The target was a DUF905 domain-containing protein from Enterobacterales. Its binding site spanned several strands, a short helix and nearby loops, mixing charged, polar and hydrophobic side chains.

Target sequence: MKQKIDSIINGRVLKDSVLVKVSSISKYDDHQVEIRDAHTGQLIWRAWDFEPDFEKELERNLKQFLS

Starting antibody Fv: VH: EVQLVQSGAEVKKPGASVKVSCKASGYTLRDYVTHWVRQAPGQGLEWIGYIFLLKGKITYARKFQGRVTMTADTSTSTVYMELSSLRSEDTAVYYCAREGGDSAYTIGYWGQGTLVTVSS VL: DVQVTQSPSSLSASVGDRVTITCRSSQSLLNEDGDNLLSWYLHKPGKAPQLLIYEASIRASGVPDRFSGSGSGTDFTLTISSLQPEDFATYYCQQAYSSYYTFGQGTKVEIK

Structure prediction before any mutation:
């Protein structure tokens, strides 16, 4: 799953106004993805890779920040 | 704003049970892991366990397995920790805390604490 | 289970002193993303614990720059560059690597 998540994020050119972080949370063997404001650090969106339709939702939420 | 407000102090006899509540506001309880941590007088912080409603997972520290139960009521945005078969060494301040904040790995928001005193 | 051990257990220092606290883990806390899953907390009597440092070296929001963290893998350090009167507290390291979170035993910093 981690490689799939990285592929989705790295396959896009994103605006400098956001940062995207993938966190591997070993206690659940799961990944969390966060989109944050690059200046303030404020959380814009997050999801766990086990949530329904996670890949679609990640792609959808990245779309608004395409360069 | 994220807030965790806990129930008031309790005084219990050995062998009884105590149930501490933790009311969450400013976020959706189900989406975040809630931890419980305690500190006995003169001791350090001790992790008790967590409840993660979104994944349907609850984990207790080995020391507390069999004596602790964590539950939640999403309609009131409240998490509960019940500790049974109380002993004097269970006298402590009990904290609920939400995982996340500045980082996904951290316990970023804490309740005010609940003193539980176990005395004969 | 992953154990973390702090040193020293307590110390006394004056305002303005540089203070260093160490934390050692029984195994590496470096995850597959290259993050060290070690945090530092400050705890004062009657108050909830406060996060100071996460991922070994990143200051939490609102934490003064006199607090810094360093280290990787198994050996970690919290430094207070110039101790202030409000910094007397007990400091804890905490690992978030394993399924069972553990705290160090704590380091009590007393201001003389």
């Amino acid at each position: 799953m981690k490689q799939k998540i990285d592929s989705i994020i790295n396959g896009r050119v994103l605006k400098d106004s956001v940062l995207v972080k993938v966190s591997s949370i070993s206690k659940y063997d799961d990944h969390q993805v966060e989109i944050r404001d690059a200046h303030t650090g404020q959380l814009i969106w997050r999801a766990w890779d086990f949530e329904p339709d996670f890949e679609k939702e990640l792609e959808r939420n990245l779309k608004q920040f395409l360069s | 704003e994220v807030q965790l407000v806990q129930s008031g102090a309790e005084v219990k006899k050995p062998g009884a049970s105590v149930k501490v509540s933790c009311k969450a506001s400013g976020y959706t309880l189900r989406d975040y892991v809630t931890h419980w941590v305690r500190q006995a007088p003169g001791q350090g912080l001790e992790w008790i366990g967590y409840i993660f409603l979104l994944k349907g997972k609850i984990t207790y520290a080995r020391k507390f397995q069999g004596r602790v139960t964590m539950t939640a009521d999403t309609s009131t945005s409240t998490v509960y920790m019940e500790l049974s078969s109380l002993r004097s060494e269970d006298t402590a301040v009990y904290y609920c805390a939400r995982e996340g904040g500045d980082s996904a790995y951290t316990i970023g928001y804490w309740g005010q604490g609940t003193l539980v005193t176990v005395s004969s | 289970d992953v154990q973390v051990t702090q040193s020293p257990s307590s110390l006394s220092a004056s305002v303005g002193d540089r203070v260093t606290i160490t934390c050692r883990s029984s195994q590496s806390l470096l995850n597959e993303d290259g993050d060290n899953l070690l945090s530092w907390y400050l705890h004062k009597p009657g108050k909830a614990p406060q996060l100071l440092i996460y991922e070994a070296s990143i200051r939490a929001s609102g934490v003064p720059d006199r607090f810094s963290g360093s280290g990787s893998g198994t050996d970690f350090t919290l430094t207070i560059s110039s101790l202030q009167p409000e910094d007397f507290a007990t400091y804890y390291c905490q690992q978030a690597y394993s399924s069972y979170y553990t705290f160090g035993q704590g380091t009590k910093v007393e201001i003389k």

H: and L: mark the antibody's heavy and light chains, each numbered sequentially, and target residues carry no prefix. All structures and outcomes described here were computed, and none was measured in an experiment.

The first step changed H:Ser103 to Gly and L:Ser98 to Asn, replacing serines that only grazed Arg36 and Lys27. The predicted effect was strongly negative, with no reliable binding pose. Glycine may have loosened CDR-H3, but such faint contacts explained little.

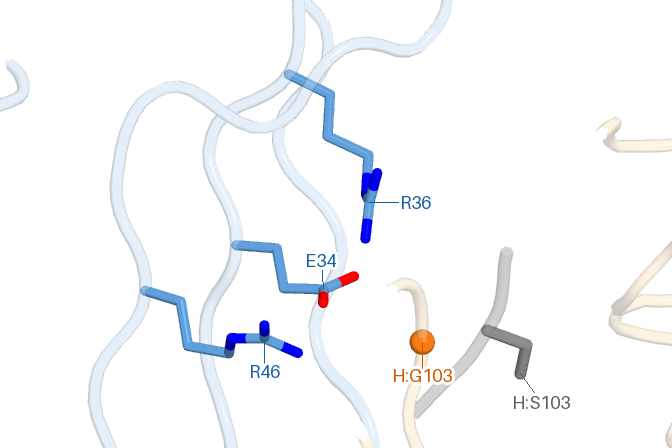
H:Ser103 to Gly near Glu34, Arg36 and Arg46, with the old side chain gray, the new one orange and target residues blue. These views use one predicted model apiece and draw its polar contacts as dashes; a bond that most other predictions lack is treated as absent in the text.

Again from the starting design, step two changed H:Ala104 to Thr, where alanine had brushed Ser23, Ile25, Gln32 and Glu34. The predicted effect was positive, making this the best design so far. Threonine rested against Ile25, probably filling space that alanine left open, and H:Glu99 switched its salt bridge from Lys27 to Arg46.

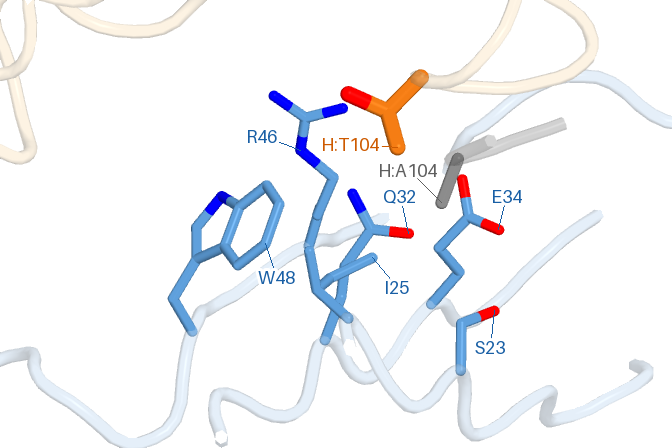
H:Ala104 to Thr near Ser23, Ile25 and Gln32.

Step three combined H:Thr104 to Asp, H:Tyr105 to Leu and L:Glu32 to Asp. Both heavy-chain residues had touched Ile25, and the tyrosine and glutamate had hydrogen-bonded to Ser24. The prediction was strongly negative, and no dependable complex emerged. A charge beside hydrophobic Ile25, or the lost ring, may have been responsible.

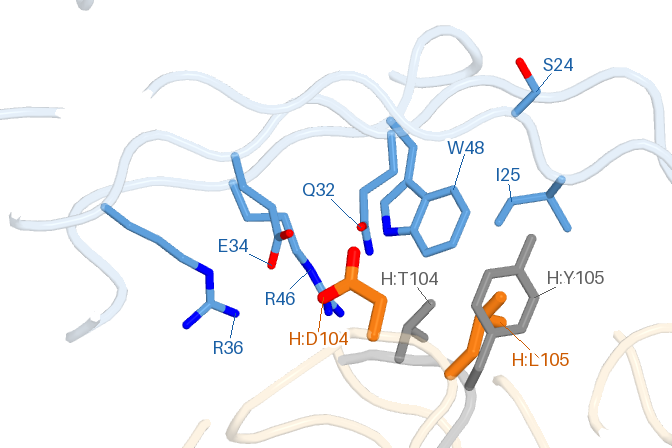
H:Thr104 to Asp and H:Tyr105 to Leu, overlaid on the earlier pose near Ser24 and Ile25.

Next came H:Thr59 to Arg, H:Thr104 to Asp and L:Asp33 to Leu. H:Thr59 had no steady partner, H:Thr104 lay against Ile25, and L:Asp33 hydrogen-bonded to Ser24. Together they had a strongly negative predicted effect, leaving the pose uncertain. Aspartate beside Ile25 was again a suspect, as was leucine's inability to bond with the serine hydroxyl.

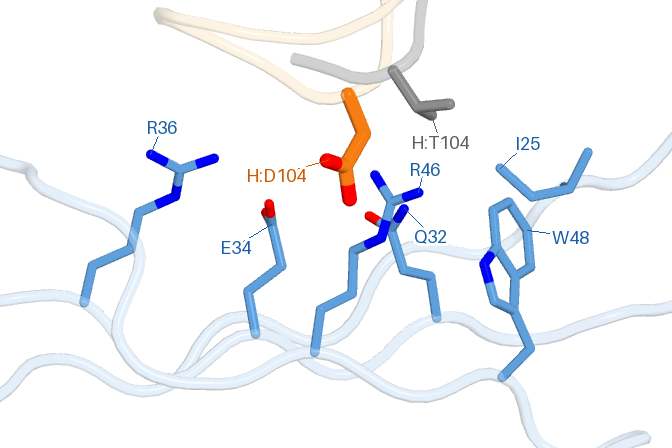
H:Thr104 to Asp, overlaid on the earlier pose near Ile25 and Glu34.

Step five changed only L:Glu32 to Asp, shortening a side chain that hydrogen-bonded to Ser24. The predicted effect was neutral, and the edit was not kept. Aspartate made no lasting contact, suggesting that this bond was dispensable and that step three's loss involved its heavy-chain edits.

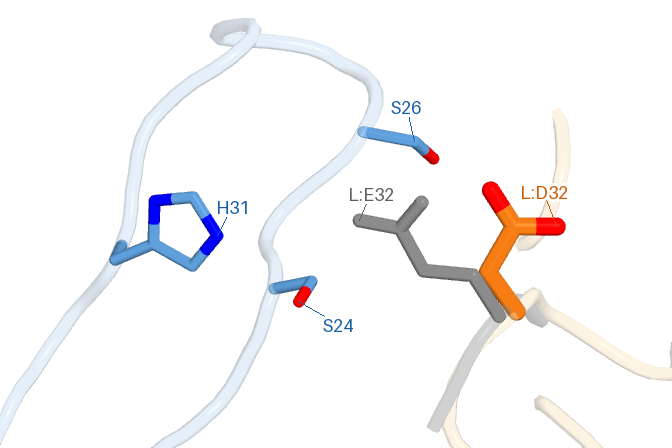
L:Glu32 to Asp near Ser24, Ser26 and His31.

Step six paired L:Asn31 to His with L:Ser99 to Trp, at positions lightly touching Ser24 and Lys27. The prediction was negative. Histidine settled against Ser24, while tryptophan found no steady partner. L:Glu32 and L:Asp33 both lost contacts with Ser24, so histidine may have crowded its neighbours.

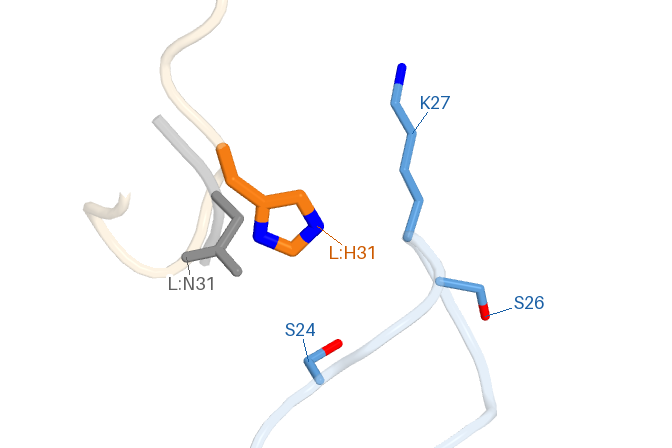
L:Asn31 to His near Ser24, Ser26 and Lys27.

In CDR-H1, step seven changed H:Tyr32 to Asp, replacing a ring that lay against Arg46. The predicted effect was strongly negative, and the antibody could not be placed reliably. The arginine apparently suited a broad aromatic surface here better than a short side chain of opposite charge.

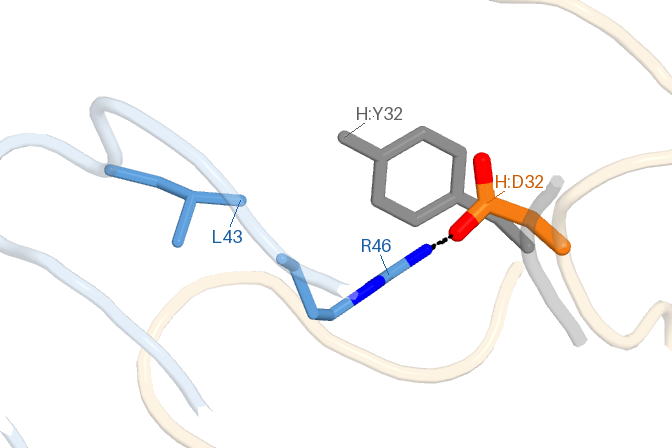
H:Tyr32 to Asp near Leu43 and Arg46.

Step eight changed H:Lys57 to Gly and H:Thr104 to Arg, whose original side chains met Tyr28 and Ile25. A strongly negative prediction followed, without a trustworthy pose. Arginine may have been too bulky, although glycine also removed a contact and could have loosened CDR-H2.

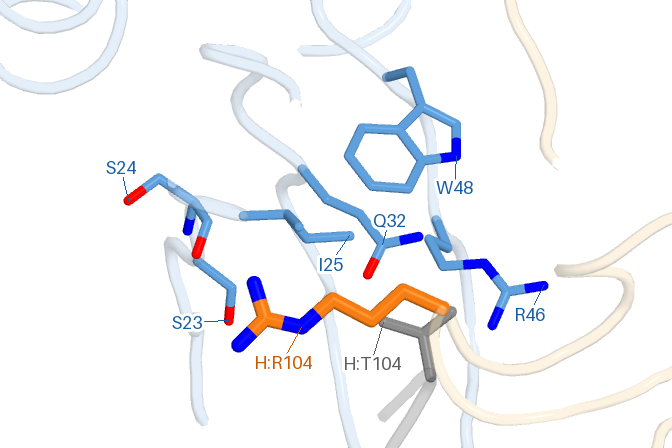
H:Thr104 to Arg near Ile25, Arg46 and Trp48.

H:Leu54 to Trp and L:Glu32 to Leu made up step nine. The original leucine had touched Phe50 and Glu51, and the glutamate had bonded to Ser24. The predicted effect was strongly negative, with the pose unresolved. Since losing that bond had been tolerated, oversized tryptophan or a greasy group beside Ser24 seemed likelier causes.

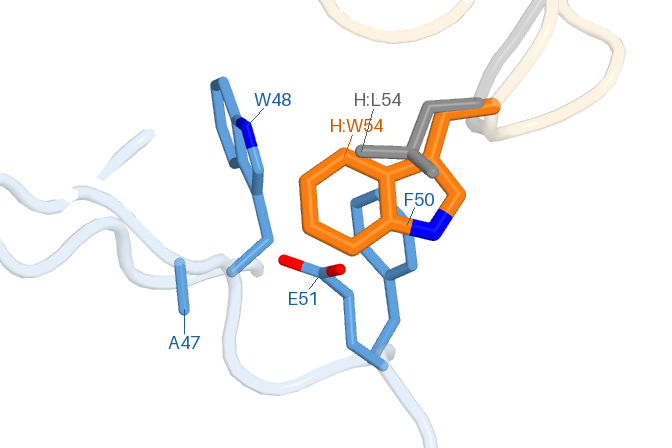
H:Leu54 to Trp, overlaid on the earlier pose near Trp48, Phe50 and Glu51.

Step ten changed H:Thr104 to Pro and H:Tyr105 to Phe. Both had contacted Ile25, and tyrosine also bonded to the Ser24 backbone. The prediction was strongly negative. Proline nevertheless touched Ile25 and Gln32, and phenylalanine lay along Ser23, Ser24 and Ile25. Proline's constrained backbone or the missing hydrogen bond may have outweighed that packing.

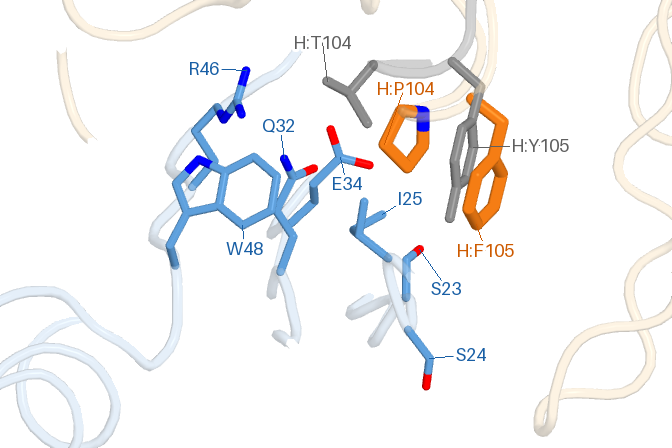
H:Thr104 to Pro and H:Tyr105 to Phe near Ser23, Ser24, Ile25 and Gln32.

Step eleven changed H:Lys55 to Arg, where lysine formed a salt bridge with Asp30 and leaned on Phe50. With a neutral predicted effect, lysine stayed. Arginine preserved both interactions, suggesting that either long, positive side chain served.

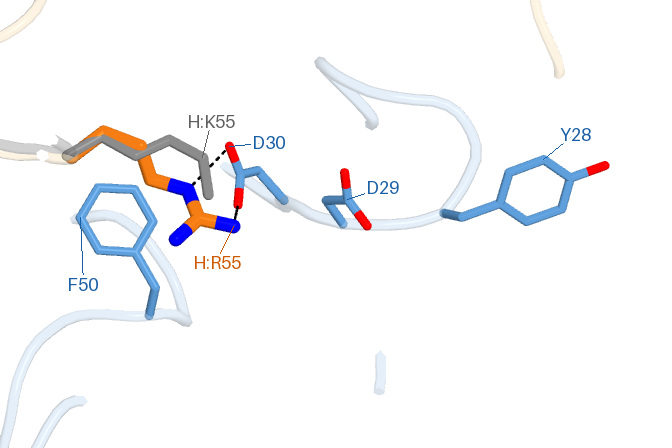
H:Lys55 to Arg near Asp30 and Phe50.

In step twelve, H:Phe52 to Thr accompanied H:Thr104 to Ser. The phenylalanine had nestled against Trp48 and Phe50, and the threonine against Ile25. The predicted effect was strongly negative, and no convincing pose remained. Both edits shrank side chains, probably stripping away hydrophobic contact.

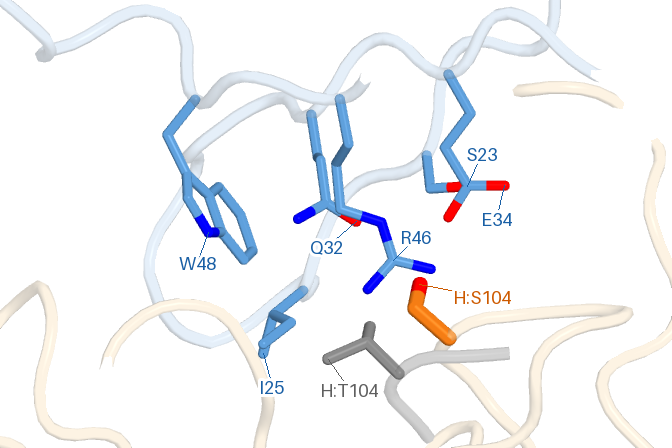
H:Thr104 to Ser near Ile25, Gln32 and Trp48.

Step thirteen changed H:Glu99 to Gln, at the residue salt-bridged to Arg46. This gave a strongly negative prediction and no reliable complex. Glutamine is similar in size but neutral, so the charge was probably what mattered.

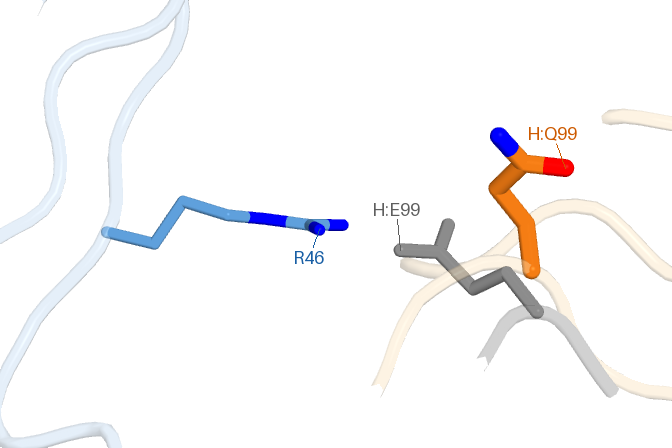
H:Glu99 to Gln, overlaid on the earlier pose near Arg46.

Still building on step two, step fourteen changed H:Gly101 to Tyr and H:Thr104 to Val. Glycine's backbone had bonded to Arg36, while threonine touched Ile25. The predicted effect was positive, and both edits entered the best design so far. In a shifted pose, tyrosine kept the Arg36 bond and added one to the Leu43 backbone, valine met Trp48, and H:Tyr50 and H:Phe52 reached Ile25. The added bond and the new hydrophobic packing could both have contributed.

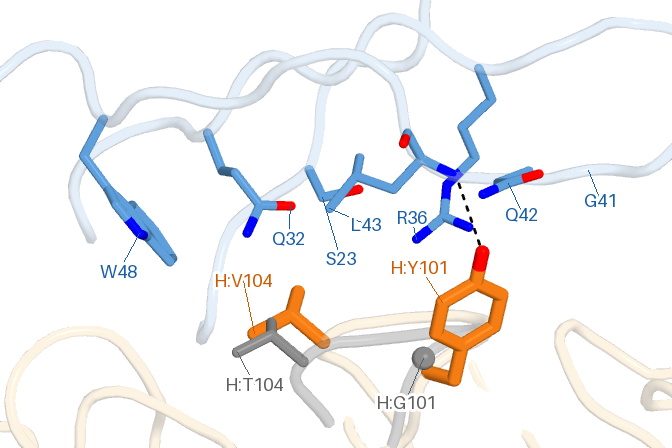
H:Gly101 to Tyr and H:Thr104 to Val near Arg36, Leu43 and Trp48.

Step fifteen kept the valine and changed H:Tyr101 to Gly, at the residue bonded to Arg36 and Leu43. The prediction was strongly negative, so tyrosine stayed. Glycine held only the Arg36 bond, and the pose moved, taking H:Tyr50 and H:Phe52 from Ile25 to Tyr28. In this setting, tyrosine seemed to anchor the more favorable arrangement.

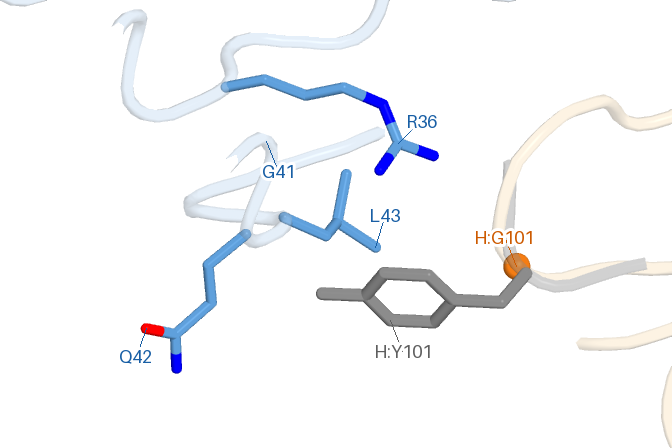
H:Tyr101 to Gly near Arg36 and Leu43.

Step sixteen combined H:Phe52 to Gly, H:Asp102 to Phe and L:Glu32 to Asp. H:Phe52 had contacted Ile25, Trp48 and Phe50, H:Asp102 had skimmed Lys21 and Arg36, and L:Glu32 had touched Lys2. The predicted effect was strongly negative, with no settled pose. As in step twelve, losing the H:Phe52 ring was a plausible cause, though it was not tested alone.

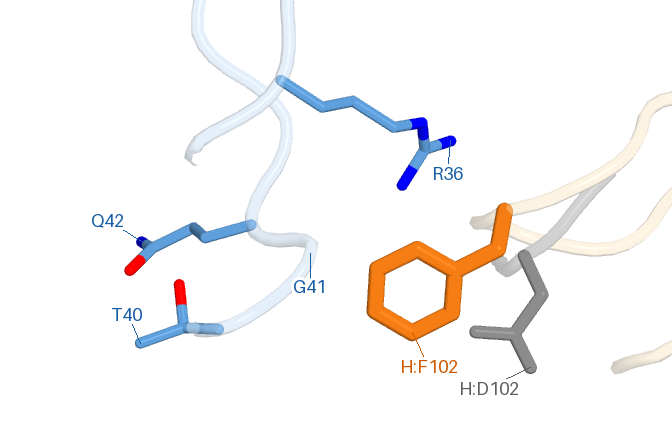
H:Asp102 to Phe, overlaid on the earlier pose near Arg36 and Thr40.

Step seventeen changed H:Leu54 to Tyr and H:Lys55 to Ile. Leucine had met Trp48, Phe50 and Glu51, while lysine paired with Asp30 and touched Phe50. The prediction was strongly negative and the placement unreliable. Isoleucine could not form the salt bridge, and tyrosine may have overfilled leucine's space.

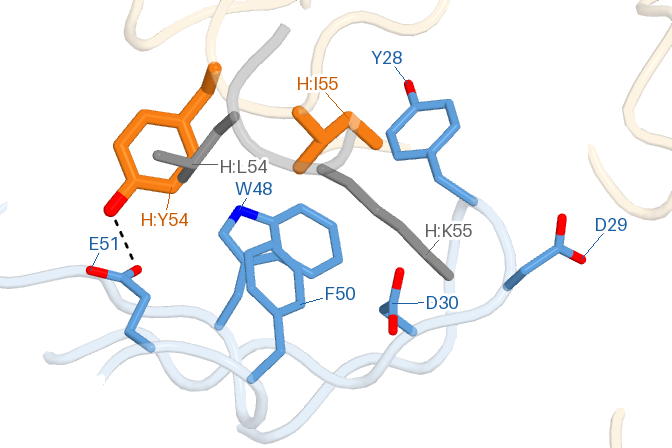
H:Leu54 to Tyr and H:Lys55 to Ile near Asp30, Phe50 and Glu51.

Step eighteen combined H:Val33 to Glu, H:Tyr101 to Gly and H:Tyr105 to Phe. Valine had touched Ile25, H:Tyr101 had bonded to Arg36 and Leu43, and H:Tyr105 had lain on Ser23 and Ser24, bonding to the latter's backbone. The predicted effect was positive, and all three edits were kept. As the pose shifted, glutamate formed a salt bridge with Lys27 and a hydrogen bond to Tyr28, glycine retained the Arg36 bond, and phenylalanine covered Ile25. H:Tyr50 and H:Phe52 moved onto Tyr28. Because the glycine edit alone had been costly, the glutamate, the phenylalanine or both probably compensated.

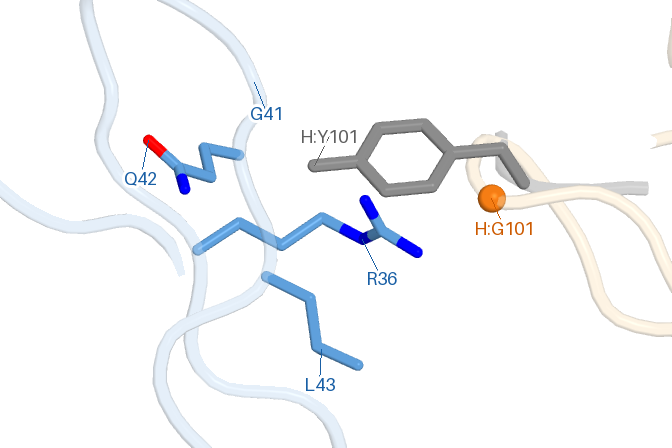
H:Tyr101 to Gly near Arg36, Gln42 and Leu43.

That design was the best overall, differing from the start by H:Val33 to Glu, H:Ala104 to Val and H:Tyr105 to Phe. Their combined predicted effect was strongly positive, although the interface was modelled with only moderate confidence.

Final design: VH: EVQLVQSGAEVKKPGASVKVSCKASGYTLRDYETHWVRQAPGQGLEWIGYIFLLKGKITYARKFQGRVTMTADTSTSTVYMELSSLRSEDTAVYYCAREGGDSVFTIGYWGQGTLVTVSS VL: DVQVTQSPSSLSASVGDRVTITCRSSQSLLNEDGDNLLSWYLHKPGKAPQLLIYEASIRASGVPDRFSGSGSGTDFTLTISSLQPEDFATYYCQQAYSSYYTFGQGTKVEIK

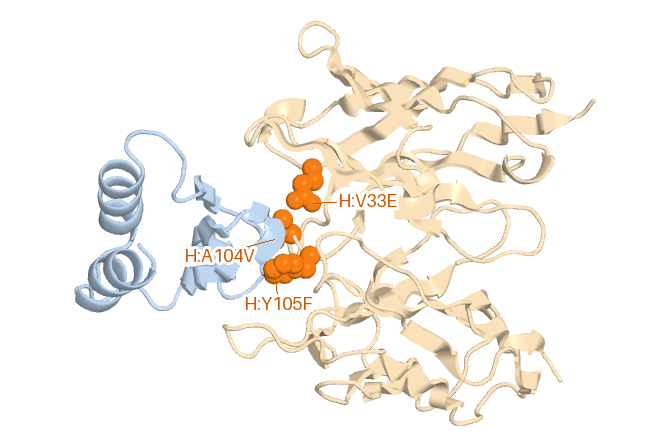
The final complex, with the target pale blue, the antibody pale orange and side chains that differ from the start as orange spheres.

Against this target, the predictions favored an aromatic H:Tyr32 and an acidic H:Glu99 at Arg46, each supported by a single edit, and accepted either H:Lys55 or arginine opposite Asp30. Combined edits pointed to an aromatic H:Phe52 by Tyr28 and Trp48, a medium-sized hydrophobic H:Leu54 by Phe50, and a compact, branched H:Thr104 or H:Val104. They also favored acidic H:Glu33 facing Lys27 and Tyr28 together with H:Phe105 on Ile25, a setting in which H:Gly101 sufficed at Arg36. On the light chain, polar L:Asp33 held Ser24, while L:Glu32 could be shortened. The predictions disfavored neutralizing H:Glu99, removing the rings of H:Tyr32 or H:Phe52, and combinations that replaced H:Leu54 with a large aromatic or H:Thr104 with a charged residue or proline.